Substitutions in a minibinder against an MPN domain-containing protein

The target is an MPN domain-containing protein from Hyphomicrobiales, or possibly one domain of it.

Target sequence: MNQIADVTVLSVPRGCVDEVHAHLRKVGREGHEGLGLWVGRQTGHHFQVHRTLIPAQRHIRTADGVCVVTGPEELHRINVWLYREKLALIAQIHSHPGRAYHSSTDDEYAIATTVGCLSLVVPDFARAPFDLRNVASYRLDGAGVWRPLSVGQVTRMILIKD

Starting binder sequence: MTPLQKYFFRNKVFQRVNQLLVENGKKVTVEEIEKLVEEIKKELVEVVRKKGLKITKQQAVKFFLKATAKKYGIN

Backbone model:
């Protein structure tokens, strides 16, 4: 039985990085935060990303600010598709207008909800090239807490493959 | 909790219940999942009220998952 929490190495094709980053940059030029997902398959302690998914997403302005949401119909469609394709969700990647961090709102409202999943926050509307050293990275623990990963931890764990 | 926090907590519960059901091969619609979540929410509110409990958001999510598993025969 493979559990996402057992993953120690994540291989991400450069194309998957480029795809999510291009989306975040595109919506960022319009002044919006964006969201993308990495999905794939696990073998033992290794997770191979197969695809970037860009879910249908919209922005909601509230008294607390602007946030990116994906509705229940889209979430269900993605879950059914993952089940049929025998794929798992390993990471969500989203952008902020400014500095990269996981707010209490981000902590509570992540789309990736399986223990061991990753959450990456890209700063500055993704204007700079994608660089794991500038991304705030978090991993969901068994208590439901997003635990920050150091730059060293994330660069050893996430291997971008050309 | 603010209205936005309540909306996102409800969405998190939906996501977790949805994932549990789909991963266990249960054929459900969005409407059925939303109805189930609302039913279990009523159960949780009653338990909390009767026992005077204070529970964390994580404990609430666990309650939803346990109740879902029981209703659908999931281990």
């Amino acid at each position: 039985m493979n559990q996402i929490a057992d993953v120690t190495v994540l291989s991400v094709p450069r194309g998957c990085v480029d795809e999510v980053h291009a989306h975040l940059r595109k919506v960022g030029r319009e002044g919006h935060e964006g969201l993308g997902l990495w999905v794939g398959r696990q073998t033992g302690h290794h997770f191979q990303v197969h695809r970037t998914l860009i879910p249908a997403q919209r922005h909601i302005r509230t008294a607390d600010g602007v946030c990116v949401v994906t509705g229940p119909e889209e979430l269900h469609r993605i879950n059914v598709w993952l089940y049929r394709e025998k794929l798992a969700l390993i990471a969500q990647i989203h952008s902020h207008p400014g500095r990269a961090y996981h707010s209490s709102t981000d902590d509570e409202y992540a789309i990736a909800t399986t223990v061991g999943c990753l959450s990456l926050v890209v700063p500055d509307f993704a204007r700079a090239p994608f660089d794991l050293r500038n991304v705030a990275s978090y991993r969901l623990d068994g208590a439901g807490v997003w635990r920050p990963l150091s730059v060293g931890q994330v660069t050893r764990m996430i291997l971008i493959k050309d | 909790m603010t209205p936005l926090q309540k909306y996102f907590f409800r969405n998190k519960v939906f996501q977790r219940v949805n994932q549990l059901l789909v991963e266990n091969g249960k054929k459900v619609t969005v409407e059925e999942i939303e109805k189930l979540v609302e039913e279990i929410k009523k159960e949780l509110v009653e338990v909390v009220r009767k026992k005077g409990l204070k529970i964390t958001k994580q404990q609430a999510v666990k309650f939803f998952l346990k109740a879902t598993a029981k209703k659908y025969g999931i281990n």

All structures and outcomes described here are computational predictions, not measurements.

1. The binder receives the substitution R to E at position 16, in helix 1, where arginine rests against target T113. The variant is predicted to be a far worse binder than the parent sequence, meaning the best design so far. It cannot be placed reliably on the target, so its contacts are unknown. A negative charge may be unwelcome here, and R16 stays.

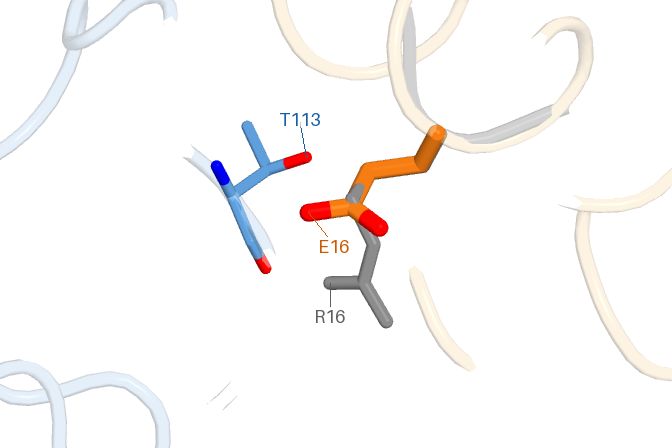
R to E at position 16, overlaid on the parent pose, with the old side chain gray, the new one orange and target T113 blue. The close-ups each come from a single predicted structure, whose polar contacts are dashed; some don't hold up in repeat predictions, and the text doesn't count them.

2. This step substitutes K to I at position 12, where the helix 1 lysine grazes target D107 and E108. Set against the parent sequence, the predicted affinity comes out about even. Isoleucine lies against target E108, and binder Y7 gains target Y109 while binder F8 loses target V69. These changes may offset one another, and the substitution is not kept.

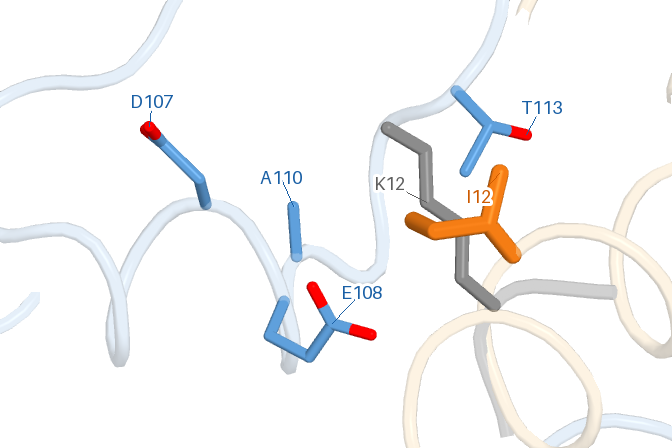
K to I at position 12, with target D107, E108, A110 and T113.

3. Two substitutions come together, Q to M at position 15 and V to Q at position 28. Binder Q15, in helix 1, touches target L75 and hydrogen-bonds to the I111 backbone, while the backbone of binder loop residue V28 bonds to target H76. Affinity is estimated to be lower than that of the parent sequence. Methionine touches I111 without bonding, Q28 only brushes H76, and binder Q19 and V22 lose target T113 and N79, respectively. Lost hydrogen bonds are a plausible cause, though neither substitution is isolated. Both are dropped.

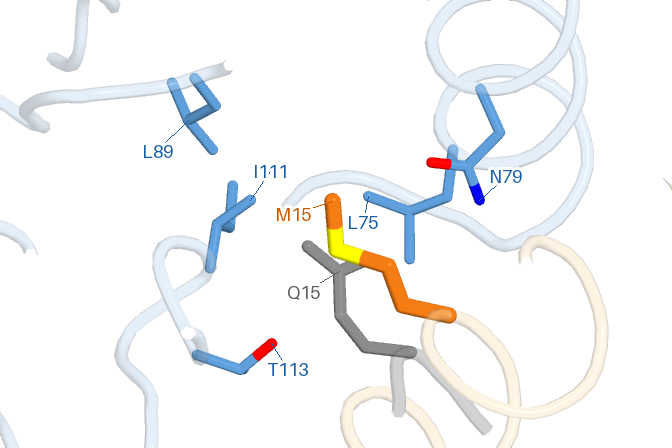
Q to M at position 15, with target L75, N79, I111 and T113.

4. The step pairs Q to Y at position 5, in helix 1, with G to W at position 25, in the following loop. The original residues lightly touch target Y83 from the loop and Y109 from the helix. The variant is modelled as a far worse binder than the parent sequence. No dependable pose emerges. Added bulk at either site could be responsible, and neither change is retained.

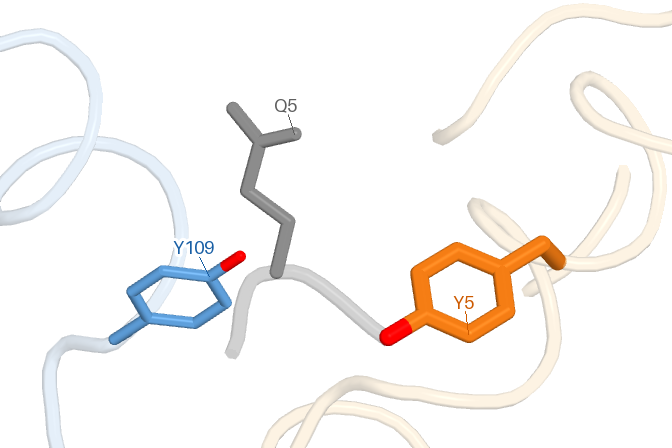
Q to Y at position 5, overlaid on the parent pose beside target Y109.

5. The substitution is E to Q at position 23, where the helix 1 glutamate just reaches target Y83. Its computed affinity comes out ahead of the parent sequence's. Glutamine makes the same marginal contact, so contacts do not explain the gain, although removing a negative charge may help. Q23 is carried forward.

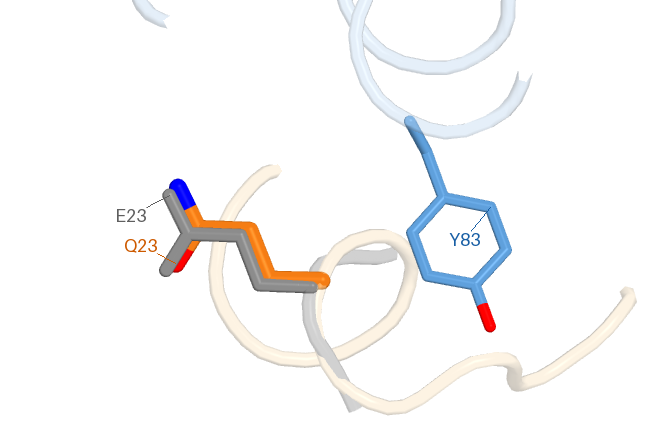
E to Q at position 23, beside target Y83.

6. In helix 3, Q to W at position 58 replaces a residue that hydrogen-bonds to the backbone of target A143. Estimated affinity is close to that of the parent sequence. Tryptophan bonds to the target G142 backbone and covers A143 and G144. Binder R16 gains a bond to the target T113 backbone, but binder F8 loses target I60 and C67. Gains and losses appear to balance, and Q58 remains.

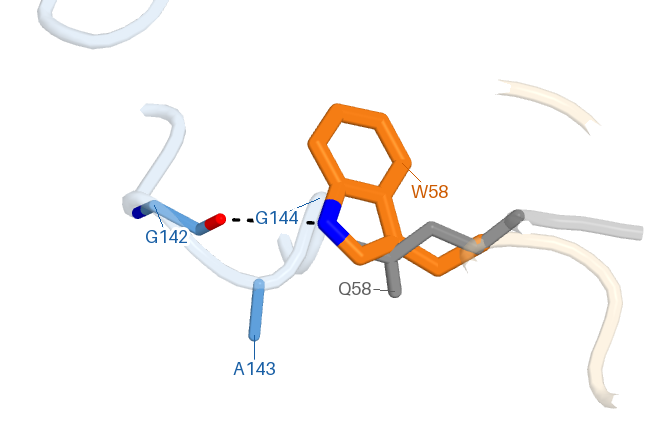
Q to W at position 58, with target G142, A143 and G144.

7. This step combines V to M at position 22 and G to E at position 25. The helix 1 valine sits against target N79, V80 and Y83, and the glycine skims Y83. The prediction is a far worse binder than the parent sequence. With no trustworthy pose, the cause is uncertain: methionine may crowd the valine's site, or the loop may need glycine. Both are discarded.

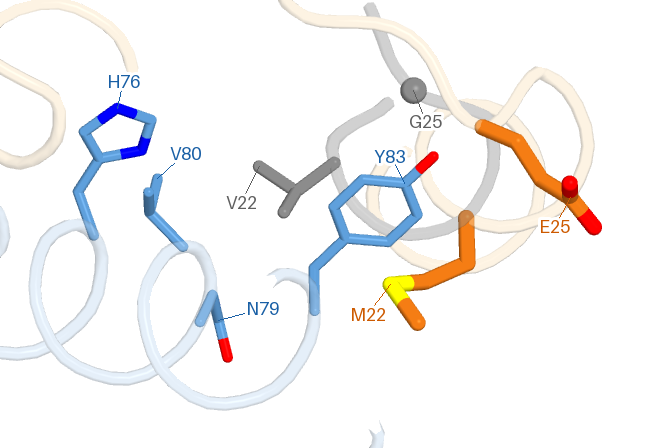
V to M at position 22 and G to E at position 25, overlaid on the parent pose with target H76, N79, V80 and Y83.

8. Helix 1 receives F to D at position 14 and R to L at position 16, whose original residues contact target P72 and T113, respectively. Predicted affinity comes out roughly level with the parent sequence's. Aspartate has no stable contact, while leucine still meets T113. Binder N18 gains a hydrogen bond to target N79 as binder Q15 loses one, and binder F8 leaves target V69. Neither the ring at 14 nor the positive charge at 16 seems essential, but the pair is not adopted.

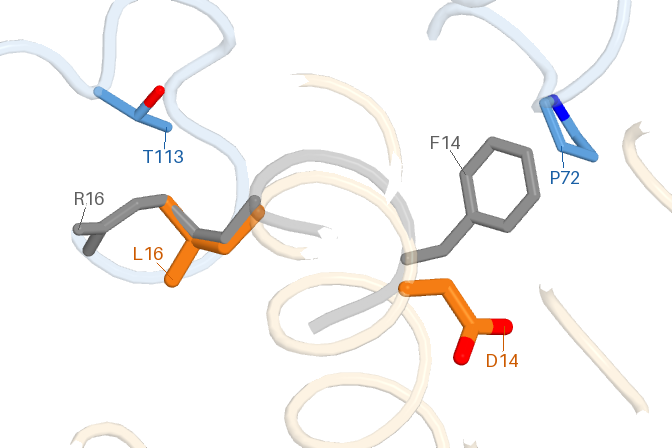
R to L at position 16 and F to D at position 14, with target P72 and T113.

9. The substitution V to L at position 30 lengthens a helix 2 side chain nestled against target P72, E73 and H76. Affinity is estimated to be lower than the parent sequence's. Leucine touches the same residues, while binder Q58 loses its bond to the target A143 backbone. The local contacts offer no explanation, though the compact valine may simply fit better. V30 stays.

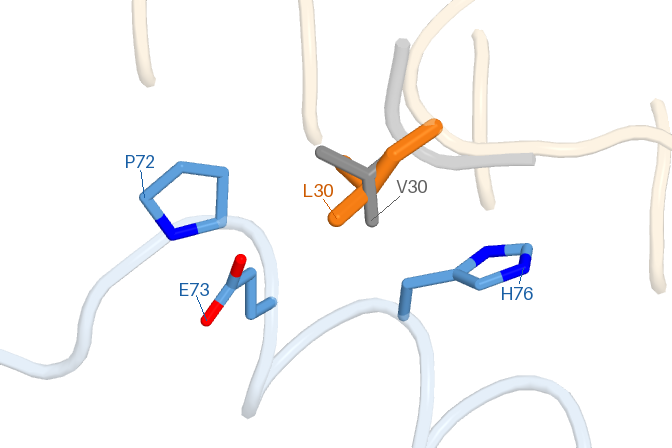
V to L at position 30, with target P72, E73 and H76.

10. The step joins N to F at position 18, in helix 1, with V to Y at position 28. Both original residues hydrogen-bond to target H76, the valine through its backbone. The variant is expected to bind far worse than the parent sequence. Phenylalanine contacts target P72, L75, H76 and N79, and tyrosine bonds to H76, but the binder shifts. Its L4 loses target T62, and its F8 loses target I60 and C67. Two large rings around H76 probably displace the binder, and neither is kept.

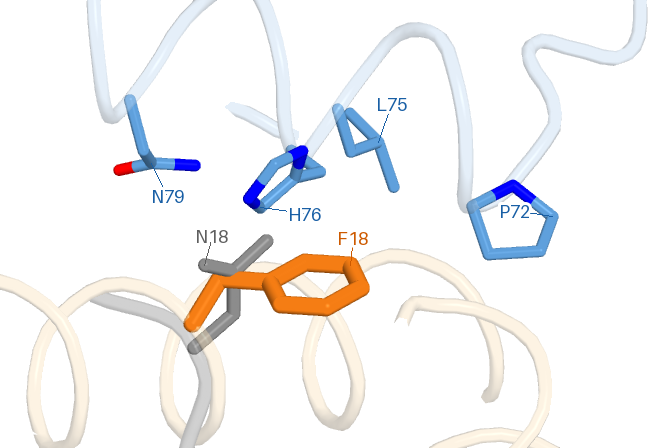
N to F at position 18, with target P72, L75, H76 and N79.

11. In helix 1, F to L at position 8 replaces a ring that contacts target I60, C67, V69, T105 and Y109. Against the parent sequence, the computed affinity comes out far ahead. Leucine touches only Y109, and binder L4 loses target T62. However, binder Y7 now meets target V69, binder F9 meets Y109, and binder N11 hydrogen-bonds to the target T70 backbone. The smaller side chain may let the helix settle so that its neighbours engage. L8 is carried forward.

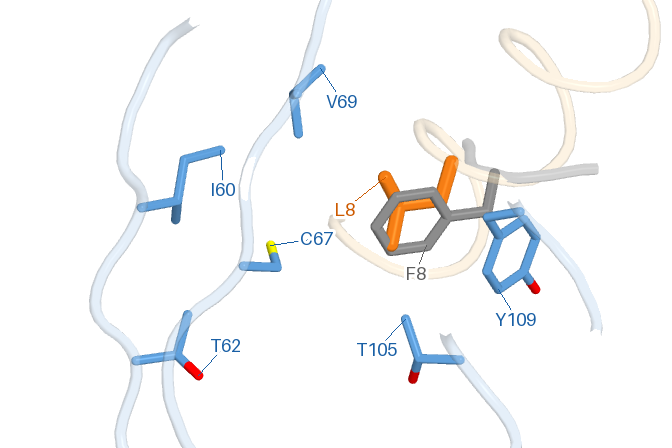
F to L at position 8, with target I60, T62, C67, V69, T105 and Y109.

12. The substitution I to L at position 55 alters a loop residue with no lasting target contact. Estimated affinity is near that of the parent sequence. Leucine also stays clear of the target, which probably explains why this conservative exchange matters little. I55 remains.

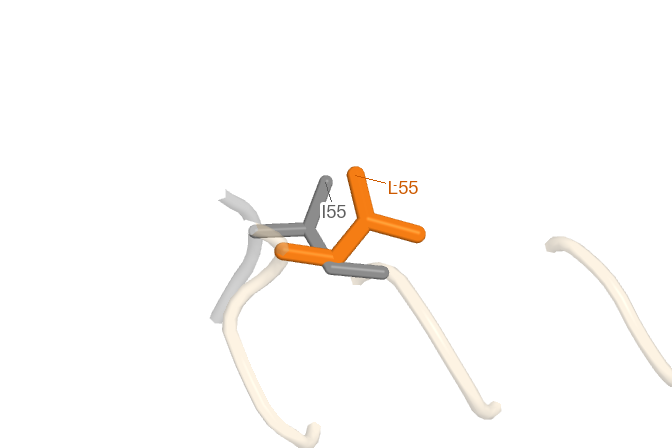
I to L at position 55, with no target residue close enough to draw.

13. This step makes G to E at position 25 alone, where the loop glycine grazes target Y83. The variant is predicted to be a worse binder than the parent sequence. Glutamate both lies against Y83 and hydrogen-bonds to it, so contacts do not account for the loss. Glycine allows backbone angles that other residues adopt poorly, which could also have mattered in steps 4 and 7. G25 stays.

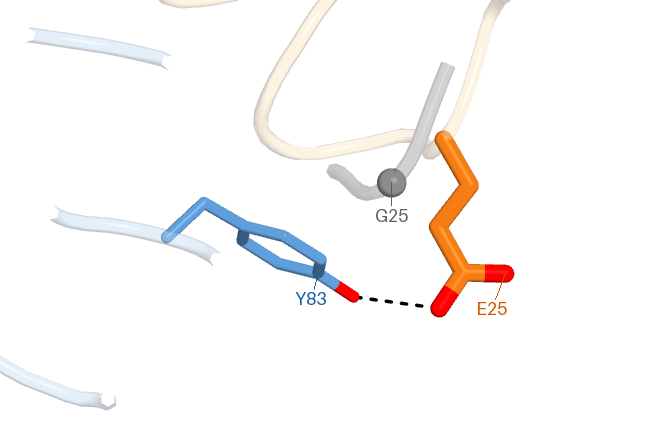
G to E at position 25, beside target Y83.

14. The substitutions are K to N at position 12 and N to S at position 18. The lysine contacts target E108 and Y109, bonding to the E108 backbone. Binder N18 touches target H76 and N79, bonding to H76 and the L75 backbone. Modelled affinity comes out ahead of the parent sequence's. N12 keeps Y109 and bonds to the target A110 backbone, S18 bonds to H76 and N79, and binder F14 and I33 both gain H76. Shorter polar side chains may permit a closer approach, though the credit cannot be divided. Both are carried forward.

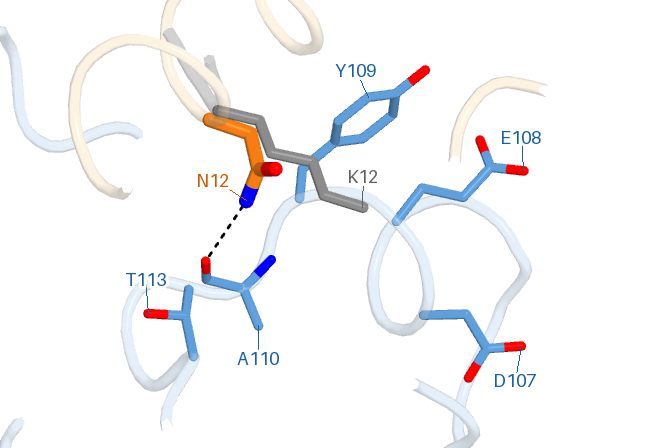
K to N at position 12, with target D107, E108, Y109, A110 and T113.

15. The step pairs Q to N at position 15 with K to P at position 57. The glutamine touches target L75 and I111, bonding to N79 and the I111 backbone. The helix 3 lysine forms a salt bridge with target E108 and a hydrogen bond with Y109. Affinity is estimated to be close to the parent sequence's. Asparagine preserves the glutamine's bonds, but proline makes no stable contact. Binder N12, F14 and V22 lose target A110, L75 and N79, respectively. The contacts do not explain why these losses cost so little, and the pair is not kept.

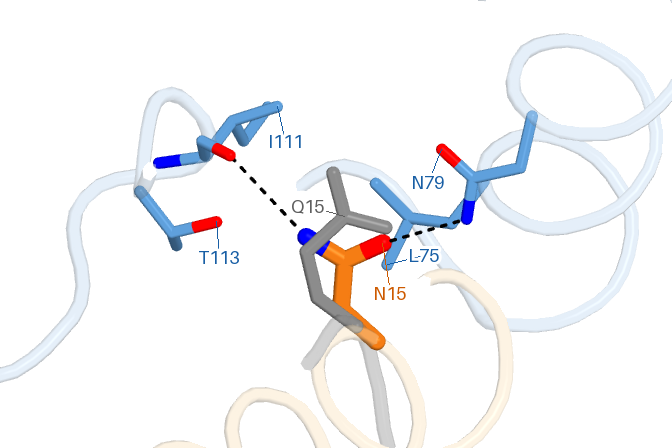
Q to N at position 15, with target L75, N79, I111 and T113.

16. Here Q to N at position 15 is made alone, shortening the residue that meets target L75, N79 and I111. The variant is predicted to bind about as well as the parent sequence. Asparagine still touches L75 and bonds to N79 and the I111 backbone, although binder F14 loses L75. The amide group seems to matter more than side-chain length. Q15 remains.

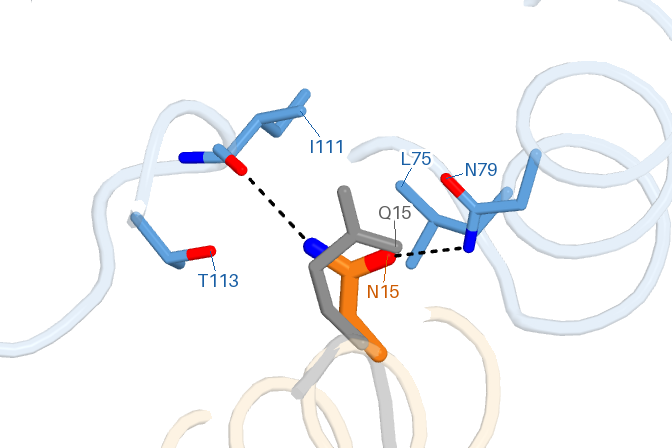
Q to N at position 15, among target L75, N79, I111 and T113.

17. The substitution Q to T at position 58 changes a residue that now only brushes target A143 and G144. Computed affinity comes out about even with the parent sequence's. Threonine has no persistent contact, which, together with step 6, suggests that this position contributes little. Q58 stays.

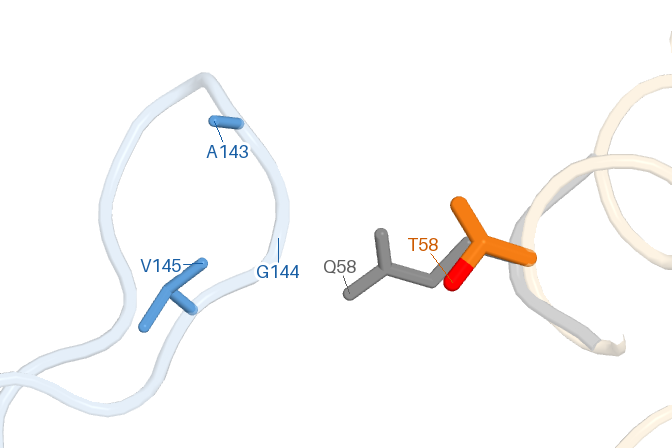
Q to T at position 58, with target A143, G144 and V145.

18. This step combines N to Q at position 12 with Q to N at position 15. Binder N12 contacts target Y109 and the A110 backbone, and binder Q15 engages target L75, N79 and I111. Estimated affinity is similar to that of the parent sequence. Q12 keeps Y109 but bonds to the target E108 backbone instead. N15 keeps L75 and N79 but loses I111, and binder F14 loses L75. This stretch of target backbone apparently tolerates different bonding patterns. Neither substitution is adopted.

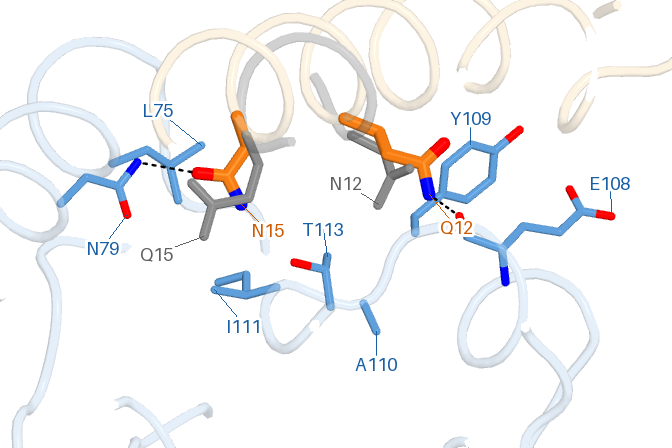
Q to N at position 15 and N to Q at position 12, with target L75, N79, E108, Y109, A110 and I111.

The best design is the one from step 14, which carries L8, N12, S18 and Q23. It has a confidently modelled interface and is predicted to bind far better than the starting design.

Final binder sequence: MTPLQKYLFRNNVFQRVSQLLVQNGKKVTVEEIEKLVEEIKKELVEVVRKKGLKITKQQAVKFFLKATAKKYGIN

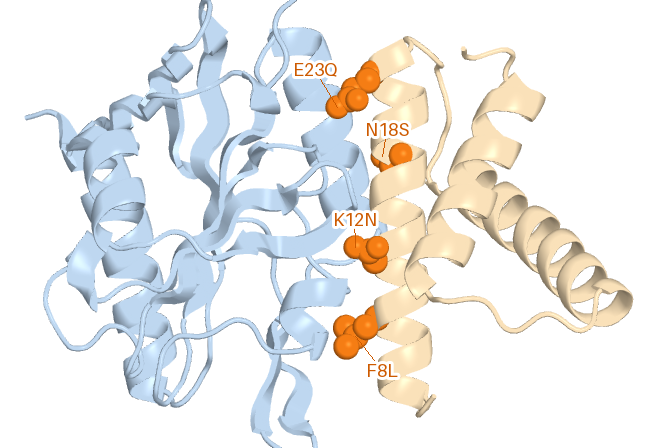
The final complex, with the target pale blue, the binder pale orange and side chains that differ from the start as orange spheres.

The predictions favor an interface carried mainly by binder helix 1. At one end, nonpolar and aromatic residues at positions 4, 7, 8 and 9 cover target I60, C67, V69 and Y109, with leucine strongly preferred to phenylalanine at 8. In the middle, neutral polar side chains supply hydrogen bonds: amides at 11, 12 and 15 reach the target backbone at T70, A110 and I111, serine at 18 meets target H76 and N79, and glutamine at 19 meets target T113. Compact valines at binder positions 22 and 30 suit the target helix running from P72 to Y83, while the binder backbone at 28 holds target H76.

The predictions also favor keeping glycine at binder position 25, and avoiding glutamate at 16, 23 and 25 and leucine at 30. Larger residues at 5, 18, 22 and 28, and methionine at 15, are suspect, although each appears only alongside another substitution. Binder positions 55 and 58 seem tolerant, as do 14 and 57 on the weaker evidence of paired changes.